Scientist: The target is a DUF3850 domain-containing protein, possibly just one domain of it: MAVIKKKIWSEFFELVKSGKKNFELRLADFDIKEGDTLILEEWNPKTKQYTGRNLKKQVKYVLKFNLNDFGQQKEIEKKGLCVIQF

The starting design is a 91-residue minibinder: DVIEKKTDIVTYQPDDDDADEDDDYNNPVFITVTASRNKKGRIRLDVRAFIKKKTKYTLLIGRVAKIGVGKIVEREYKEKYGEPVEVRFLQ

Computed backbone of the complex, before any changes:
Amino acid sequence: MAVIKKKIWSEFFELVKSGKKNFELRLADFDIKEGDTLILEEWNPKTKQYTGRNLKKQVKYVLKFNLNDFGQQKEIEKKGLCVIQF
Amino acid sequence: DVIEKKTDIVTYQPDDDDADEDDDYNNPVFITVTASRNKKGRIRLDVRAFIKKKTKYTLLIGRVAKIGVGKIVEREYKEKYGEPVEVRFLQ
Repeated sequence: MAVIKKKIWSEFFELVKSGKKNFELRLADFDIKEGDTLILEEWNPKTKQYTGRNLKKQVKYVLKFNLNDFGQQKEIEKKGLCVIQF
Repeated sequence: DVIEKKTDIVTYQPDDDDADEDDDYNNPVFITVTASRNKKGRIRLDVRAFIKKKTKYTLLIGRVAKIGVGKIVEREYKEKYGEPVEVRFLQ
């Protein structure tokens, strides 16, 4: 079991906090798997600062995509995308 | 016969500190999954995506989100009910 910390923009943080957003879509440039803890650290993209709030989520499942299946931007083509369910 | 209908929100956020000002990134995808049983009693998942602002980029993200959420929910239903699940990706 690993603990992974990821920035989340304040507007998206509110969606997770309210229960409206239960999936994260991220560039697949880090390791994450079922059973890991994902700490979503609220980040203000305008001030470029952490706000001090976070949410701890148990990772229920991770689906990693092969980008050859979707047609891609340069970085997405190289690394792929993952959908993290919590 | 409808089992449930749920809408979830998917967003894409790069880890790049400078990418947060792009309107394309701040464009949530609303994924609605409707679970029902068909006439033969088999579970069917209808998966739809709604995106308010359509650009090349948001359409790509929306397609990825729709397929990704659909596959995850398919897995959940197979586990919960112990039976095959039909998935339809709708417009």

Where does it sit?

Colleague: Its first strand runs along target residues K20 to L25, the following loop passes target W9 and F12, and its helix lies against target F23, L63, F65 and F70. Structures and binding effects here are model predictions, so experiments might disagree. Each round changes the parent, meaning the best binder so far.

Scientist: What does D8K do in the first strand?

Colleague: It ranks far worse. Binder D8 hydrogen-bonds to target N22, backbone included, and rests against target F23. With lysine, no reliable complex emerges. A long, positive side chain probably cannot replace that short hydrogen-bond acceptor.

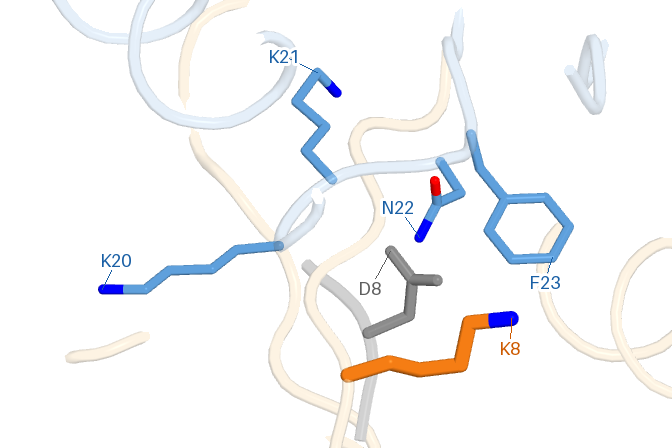
D8K on the parent's pose near target K20, K21, N22 and F23, with the old side chain gray, the new one orange and target residues blue. Throughout, dashed lines are the polar contacts of just the one model drawn; the text follows the consensus of the predictions, so the two can differ.

Scientist: And V69Y, in the helix?

Colleague: Computed binding goes down sharply. The valine sits against target F23, while the tyrosine variant has no dependable placement. There may be too little room for another ring.

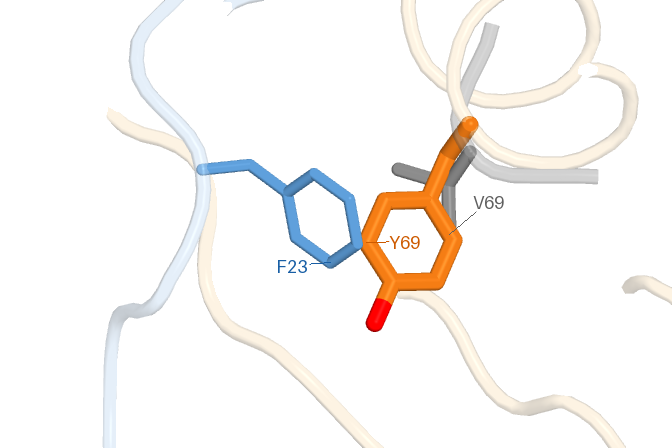
V69Y on the parent's pose, beside target F23.

Scientist: How does Q13E fare in the loop?

Colleague: It is predicted to be very harmful. Glutamine lies against target I8, W9 and F12 and hydrogen-bonds to the backbone of target K7 and W9. Glutamate leaves the docking uncertain, plausibly because it puts a charge among nonpolar groups.

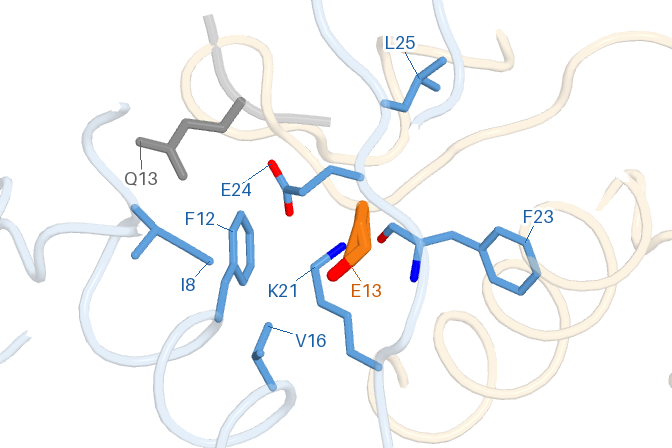
Q13E on the parent's pose, near target I8, F12 and E24.

Scientist: What about Q13I+L60E?

Colleague: That ranks better and becomes the parent. Isoleucine gives up the glutamine's hydrogen bonds but keeps touching target I8, W9 and F12, which seem to suit a hydrocarbon side chain. In the helix, E60 only grazes target F70, where leucine was packed. Binder E21 also gains a salt bridge to target K46. This round cannot divide the credit between the changes.

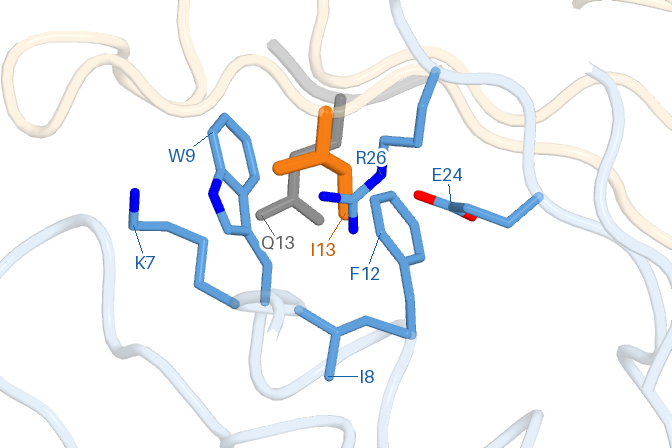
Q13I among target I8, W9 and F12.

Scientist: Does N26M, further along the loop, make a difference?

Colleague: It is predicted to be harmless, without a real gain, so the parent stays. Asparagine touches target W9, and methionine reaches both that residue and target E11. The extra contact apparently adds little.

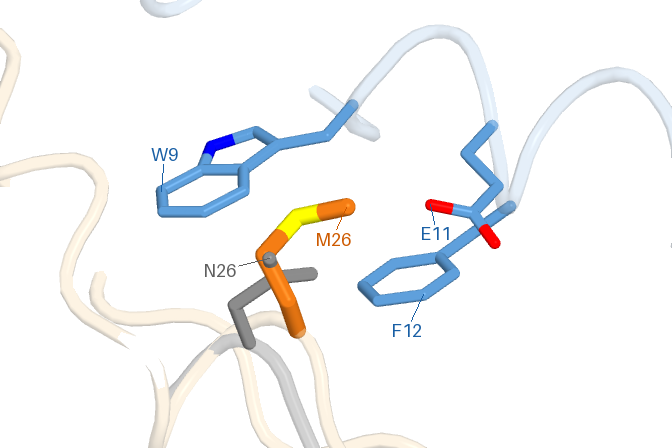
N26M near target W9, E11 and F12.

Scientist: And T11V+D18E?

Colleague: Computed binding holds about level, and neither is kept. In the strand, valine still touches target F12 but lacks the threonine's hydrogen bonds to target K21, E24 and L25. In the loop, D18 has a salt bridge and backbone hydrogen bond with target K48, which glutamate merely brushes. New packing elsewhere, including binder Y12 against target L81, may compensate.

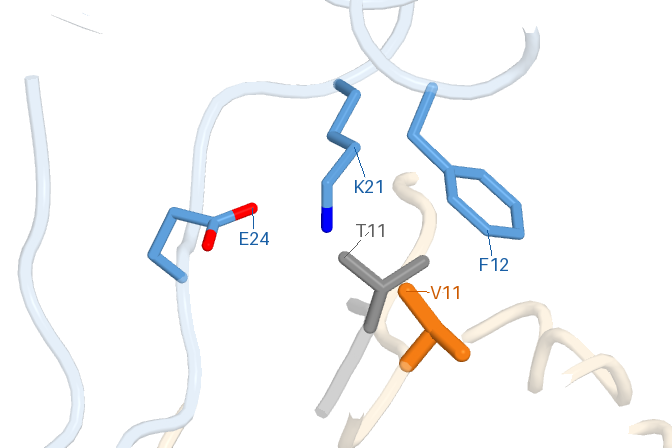
T11V beside target F12, K21 and E24.

Scientist: Back in the strand, what comes of I9Y?

Colleague: The modelled interaction gets much weaker. Tyrosine retains the isoleucine's contacts with target L15 and K21 and adds target K20, while neighbouring binder V10 loses target E24. The ring may nudge the strand, but the contacts hardly explain so large a drop.

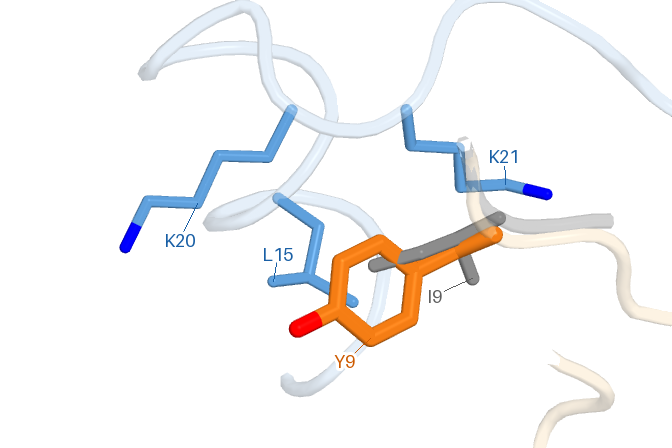
I9Y beside target L15, K20 and K21.

Scientist: What happens with E76D in the helix?

Colleague: It ranks far worse. Glutamate hydrogen-bonds to target Q85, and with aspartate the complex cannot be placed with confidence. The charge is the same, so the shorter reach is a likely cause.

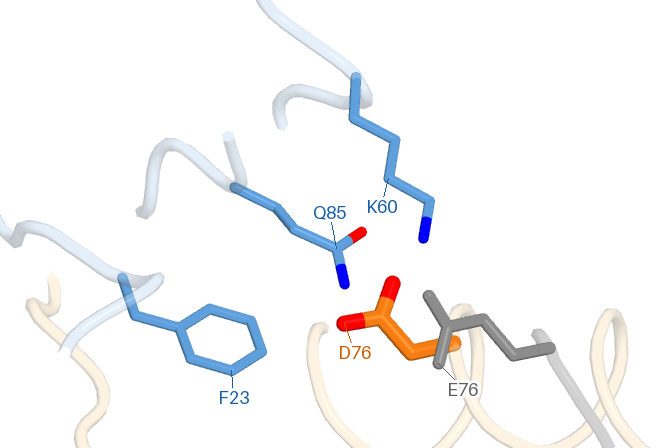
E76D on the parent's pose, near target F23, K60 and Q85.

Scientist: How about V69I?

Colleague: Computed binding goes down. Isoleucine still meets target F23, but binder V10 loses target F23 and E24, and binder I9 loses target K21. Together with the tyrosine result, this suggests a tight spot where extra bulk disturbs the binder's strand.

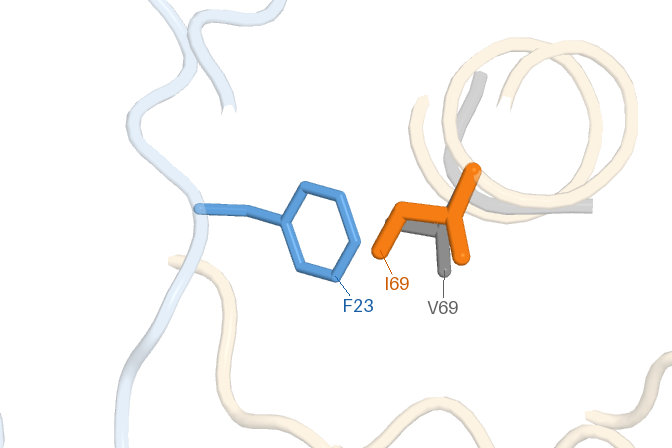
V69I against target F23.

Scientist: What does I13L do?

Colleague: The modelled interaction gets stronger, making this the new parent. Leucine touches the same target I8, W9 and F12, and branching further from the backbone may let it fit more comfortably. Elsewhere, binder Y12 regains target L81 and binder I67 regains target F65, although binder I72 loses some packing and the salt bridge to target K46 disappears. The contacts alone don't settle the reason.

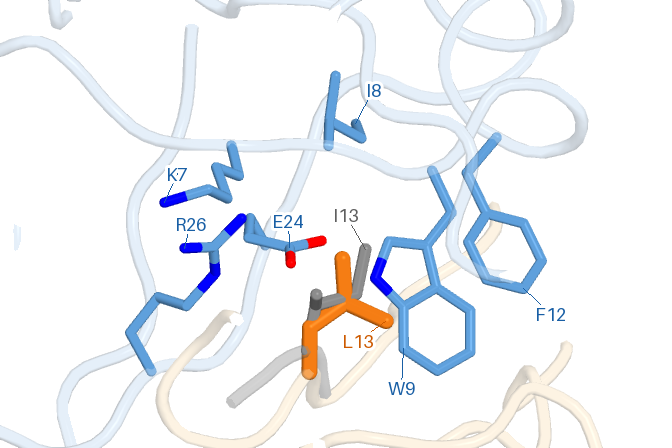
I13L among target I8, W9 and F12.

Scientist: And N26L+R75I?

Colleague: The pair is predicted to be very harmful, and no trustworthy pose remains. In the parent, N26 touches target W9, while R75 in the helix lies against target Y61 and forms a salt bridge with target E34. Since methionine is tolerated at 26, losing the arginine is my suspicion, but neither change is tested alone.

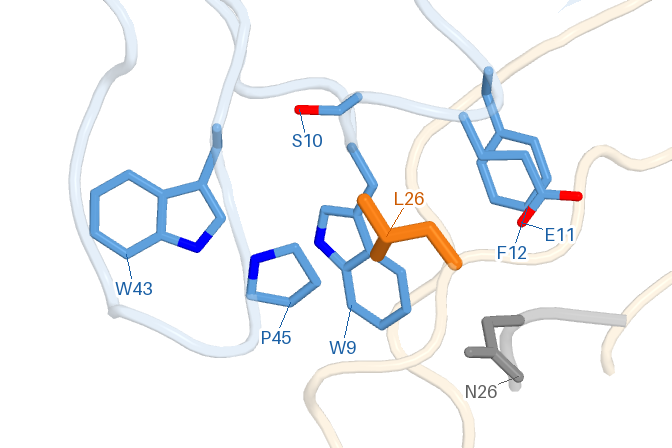
N26L on the parent's pose, near target W9, E11 and F12.

Scientist: Where does Y12F+P14R land, in the loop?

Colleague: It ranks worse. Phenylalanine keeps the tyrosine's contacts with target L25, R26 and L81 and adds target I76. Proline only skims target W9, and arginine finds no lasting partner. Binder I9 also loses its backbone hydrogen bond to target K21. Proline may help shape the loop, though the missing tyrosine hydroxyl could matter too.

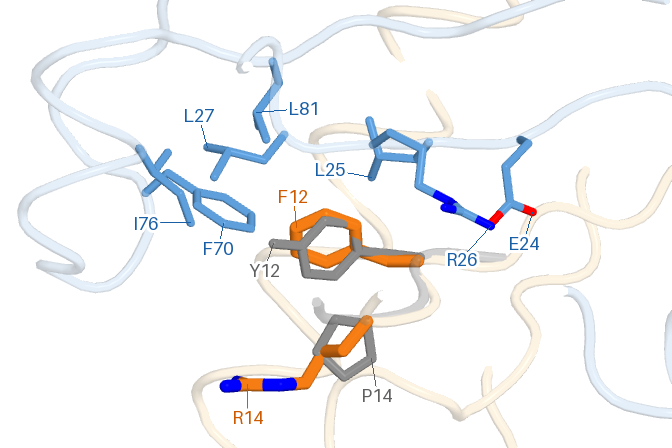
Y12F+P14R, with target L25, R26, I76 and L81.

Scientist: What about I9Q+A19E?

Colleague: Computed binding falls steeply, leaving the arrangement unresolved. The parent's I9 packs against target L15 and K21, and its loop residue A19 nestles against target W9 with a backbone hydrogen bond to target K48. Both changes put polar groups where nonpolar ones were packed, so either could be responsible.

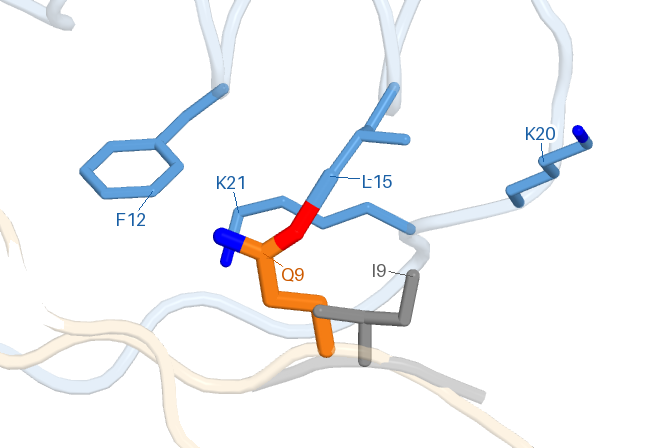
I9Q near target F12, L15, K20 and K21.

Scientist: How does E21D turn out, also in the loop?

Colleague: The modelled interaction gets weaker. Glutamate stretches across target W9, P45 and K46, whereas aspartate makes no consistent contact, and binder L13 loses target F12. As at position 76, length seems to matter even with the charge preserved.

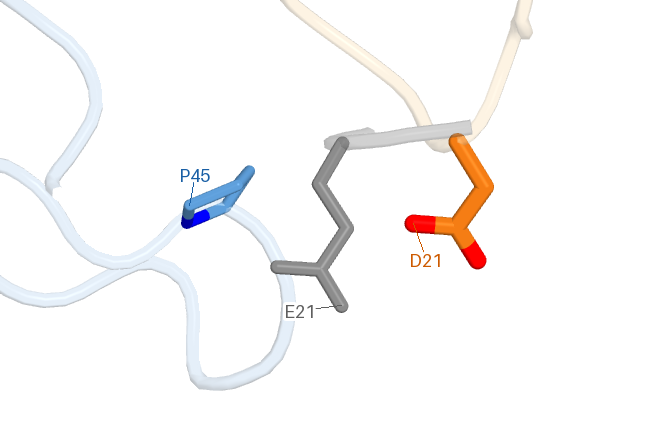
E21D near target P45, with the parent laid onto the variant's pose.

Scientist: And E60L, restoring the starting residue?

Colleague: It ranks far worse. In this parent, glutamate lies against target F70, yet the restored leucine has no stable contact with the target. So E60 matters in this background and may have contributed to the earlier paired gain. The contacts leave the size of the effect unexplained.

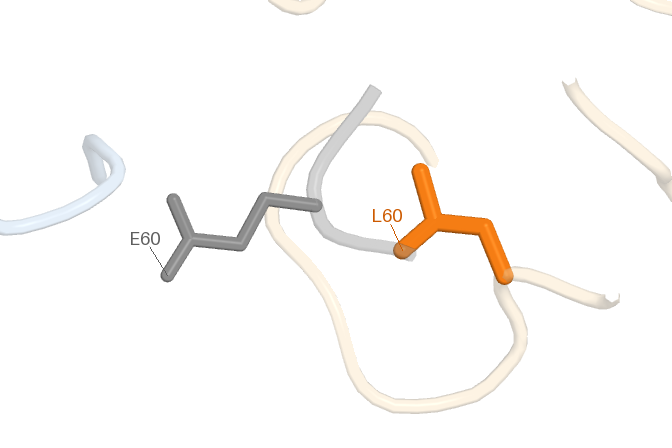
E60L with the parent laid onto the variant's pose and no target residue close enough to draw.

Scientist: What does G68F do in the helix?

Colleague: Computed binding goes down a long way. Glycine makes only glancing contact with target L63, F65 and V83. Phenylalanine presses against target F23, F65 and V83, but binder I9 and T11 lose packing with target K21, and binder V10 with target E24. The ring probably acts as a wedge, adding local contact at the strand's expense.

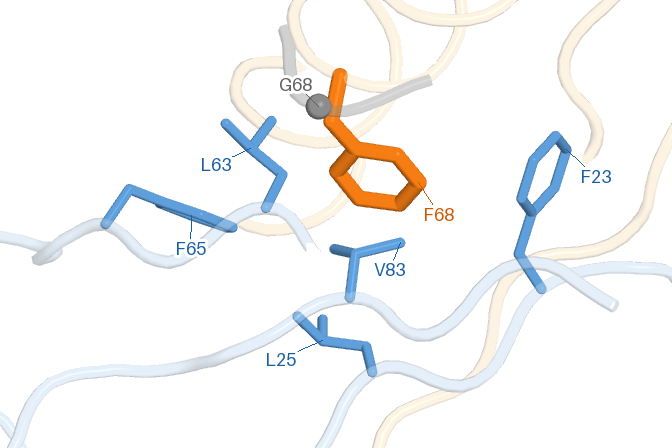
G68F among target F23, L63, F65 and V83.

Scientist: And V64S+G68S?

Colleague: The modelled interaction gets far weaker, with no convincing docked structure. Serine at 64 removes the valine that packs against target F65 and L81, while serine at 68 adds a hydroxyl where space looks scarce. This nonpolar surface probably offers those hydroxyls few partners, though their effects cannot be separated.

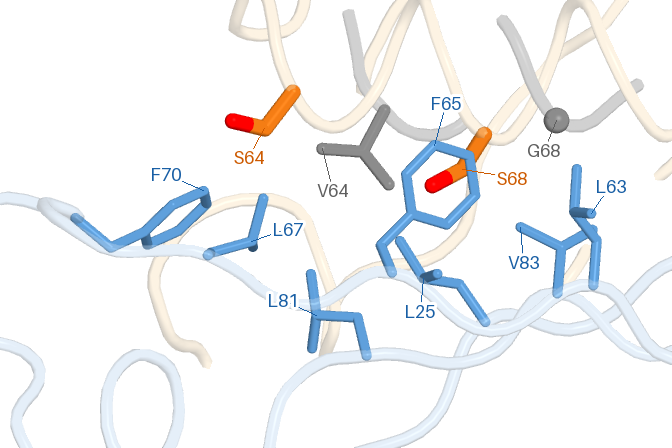
V64S+G68S on the parent's pose, near target L63, F65, L81 and V83.

Scientist: What comes of V10Y+T11Y in the strand?

Colleague: That is predicted to be very harmful. V10 lies along target F23, E24 and L25, while T11 touches target F12 and pairs its backbone with target L25. With both tyrosines, the binder's position becomes unreliable. Since valine is tolerated at 11 alongside D18E, crowding seems likelier than simply losing the threonine hydroxyl.

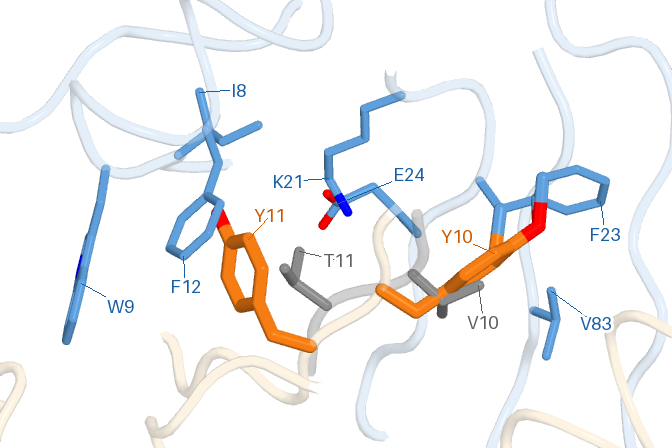
V10Y+T11Y near target F12, K21, F23 and E24.

Scientist: Which design comes out best overall?

Colleague: The one carrying Q13L+L60E, which ranks far better than the start and has a confidently predicted interface: DVIEKKTDIVTYLPDDDDADEDDDYNNPVFITVTASRNKKGRIRLDVRAFIKKKTKYTLEIGRVAKIGVGKIVEREYKEKYGEPVEVRFLQ

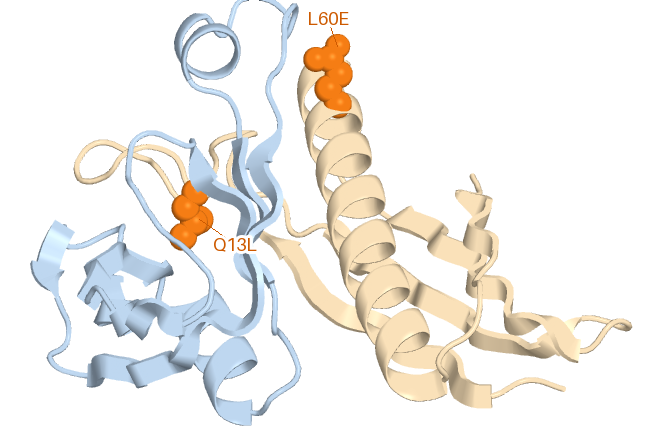
The whole final complex, with the target pale blue, the binder pale orange and side chains that differ from the start as orange spheres.

Scientist: So what does this target want from a binder?

Colleague: The predictions favor a closely fitted strand along target K21 to L25, with binder D8 hydrogen-bonding to target N22 and compact side chains at binder positions 9 to 11. In the loop, they favor leucine at 13 against target I8, W9 and F12, Y12 kept together with P14, and E21 long enough to reach target W9, P45 and K46.

In the helix, they favor V64, G68 and V69, small and nonpolar, facing the patch around target F23, F65 and L81. Binder E60 belongs beside target F70 and E76 within reach of target Q85. Binder R75 by target E34 looks worth keeping, on less direct evidence.

They disfavor lysine at 8, glutamate at 13, shortening the glutamates at 21 or 76, and extra bulk at 9, 68 or 69. On this target, a side chain that adds contacts can still lower computed binding, apparently by disturbing the strand's fit.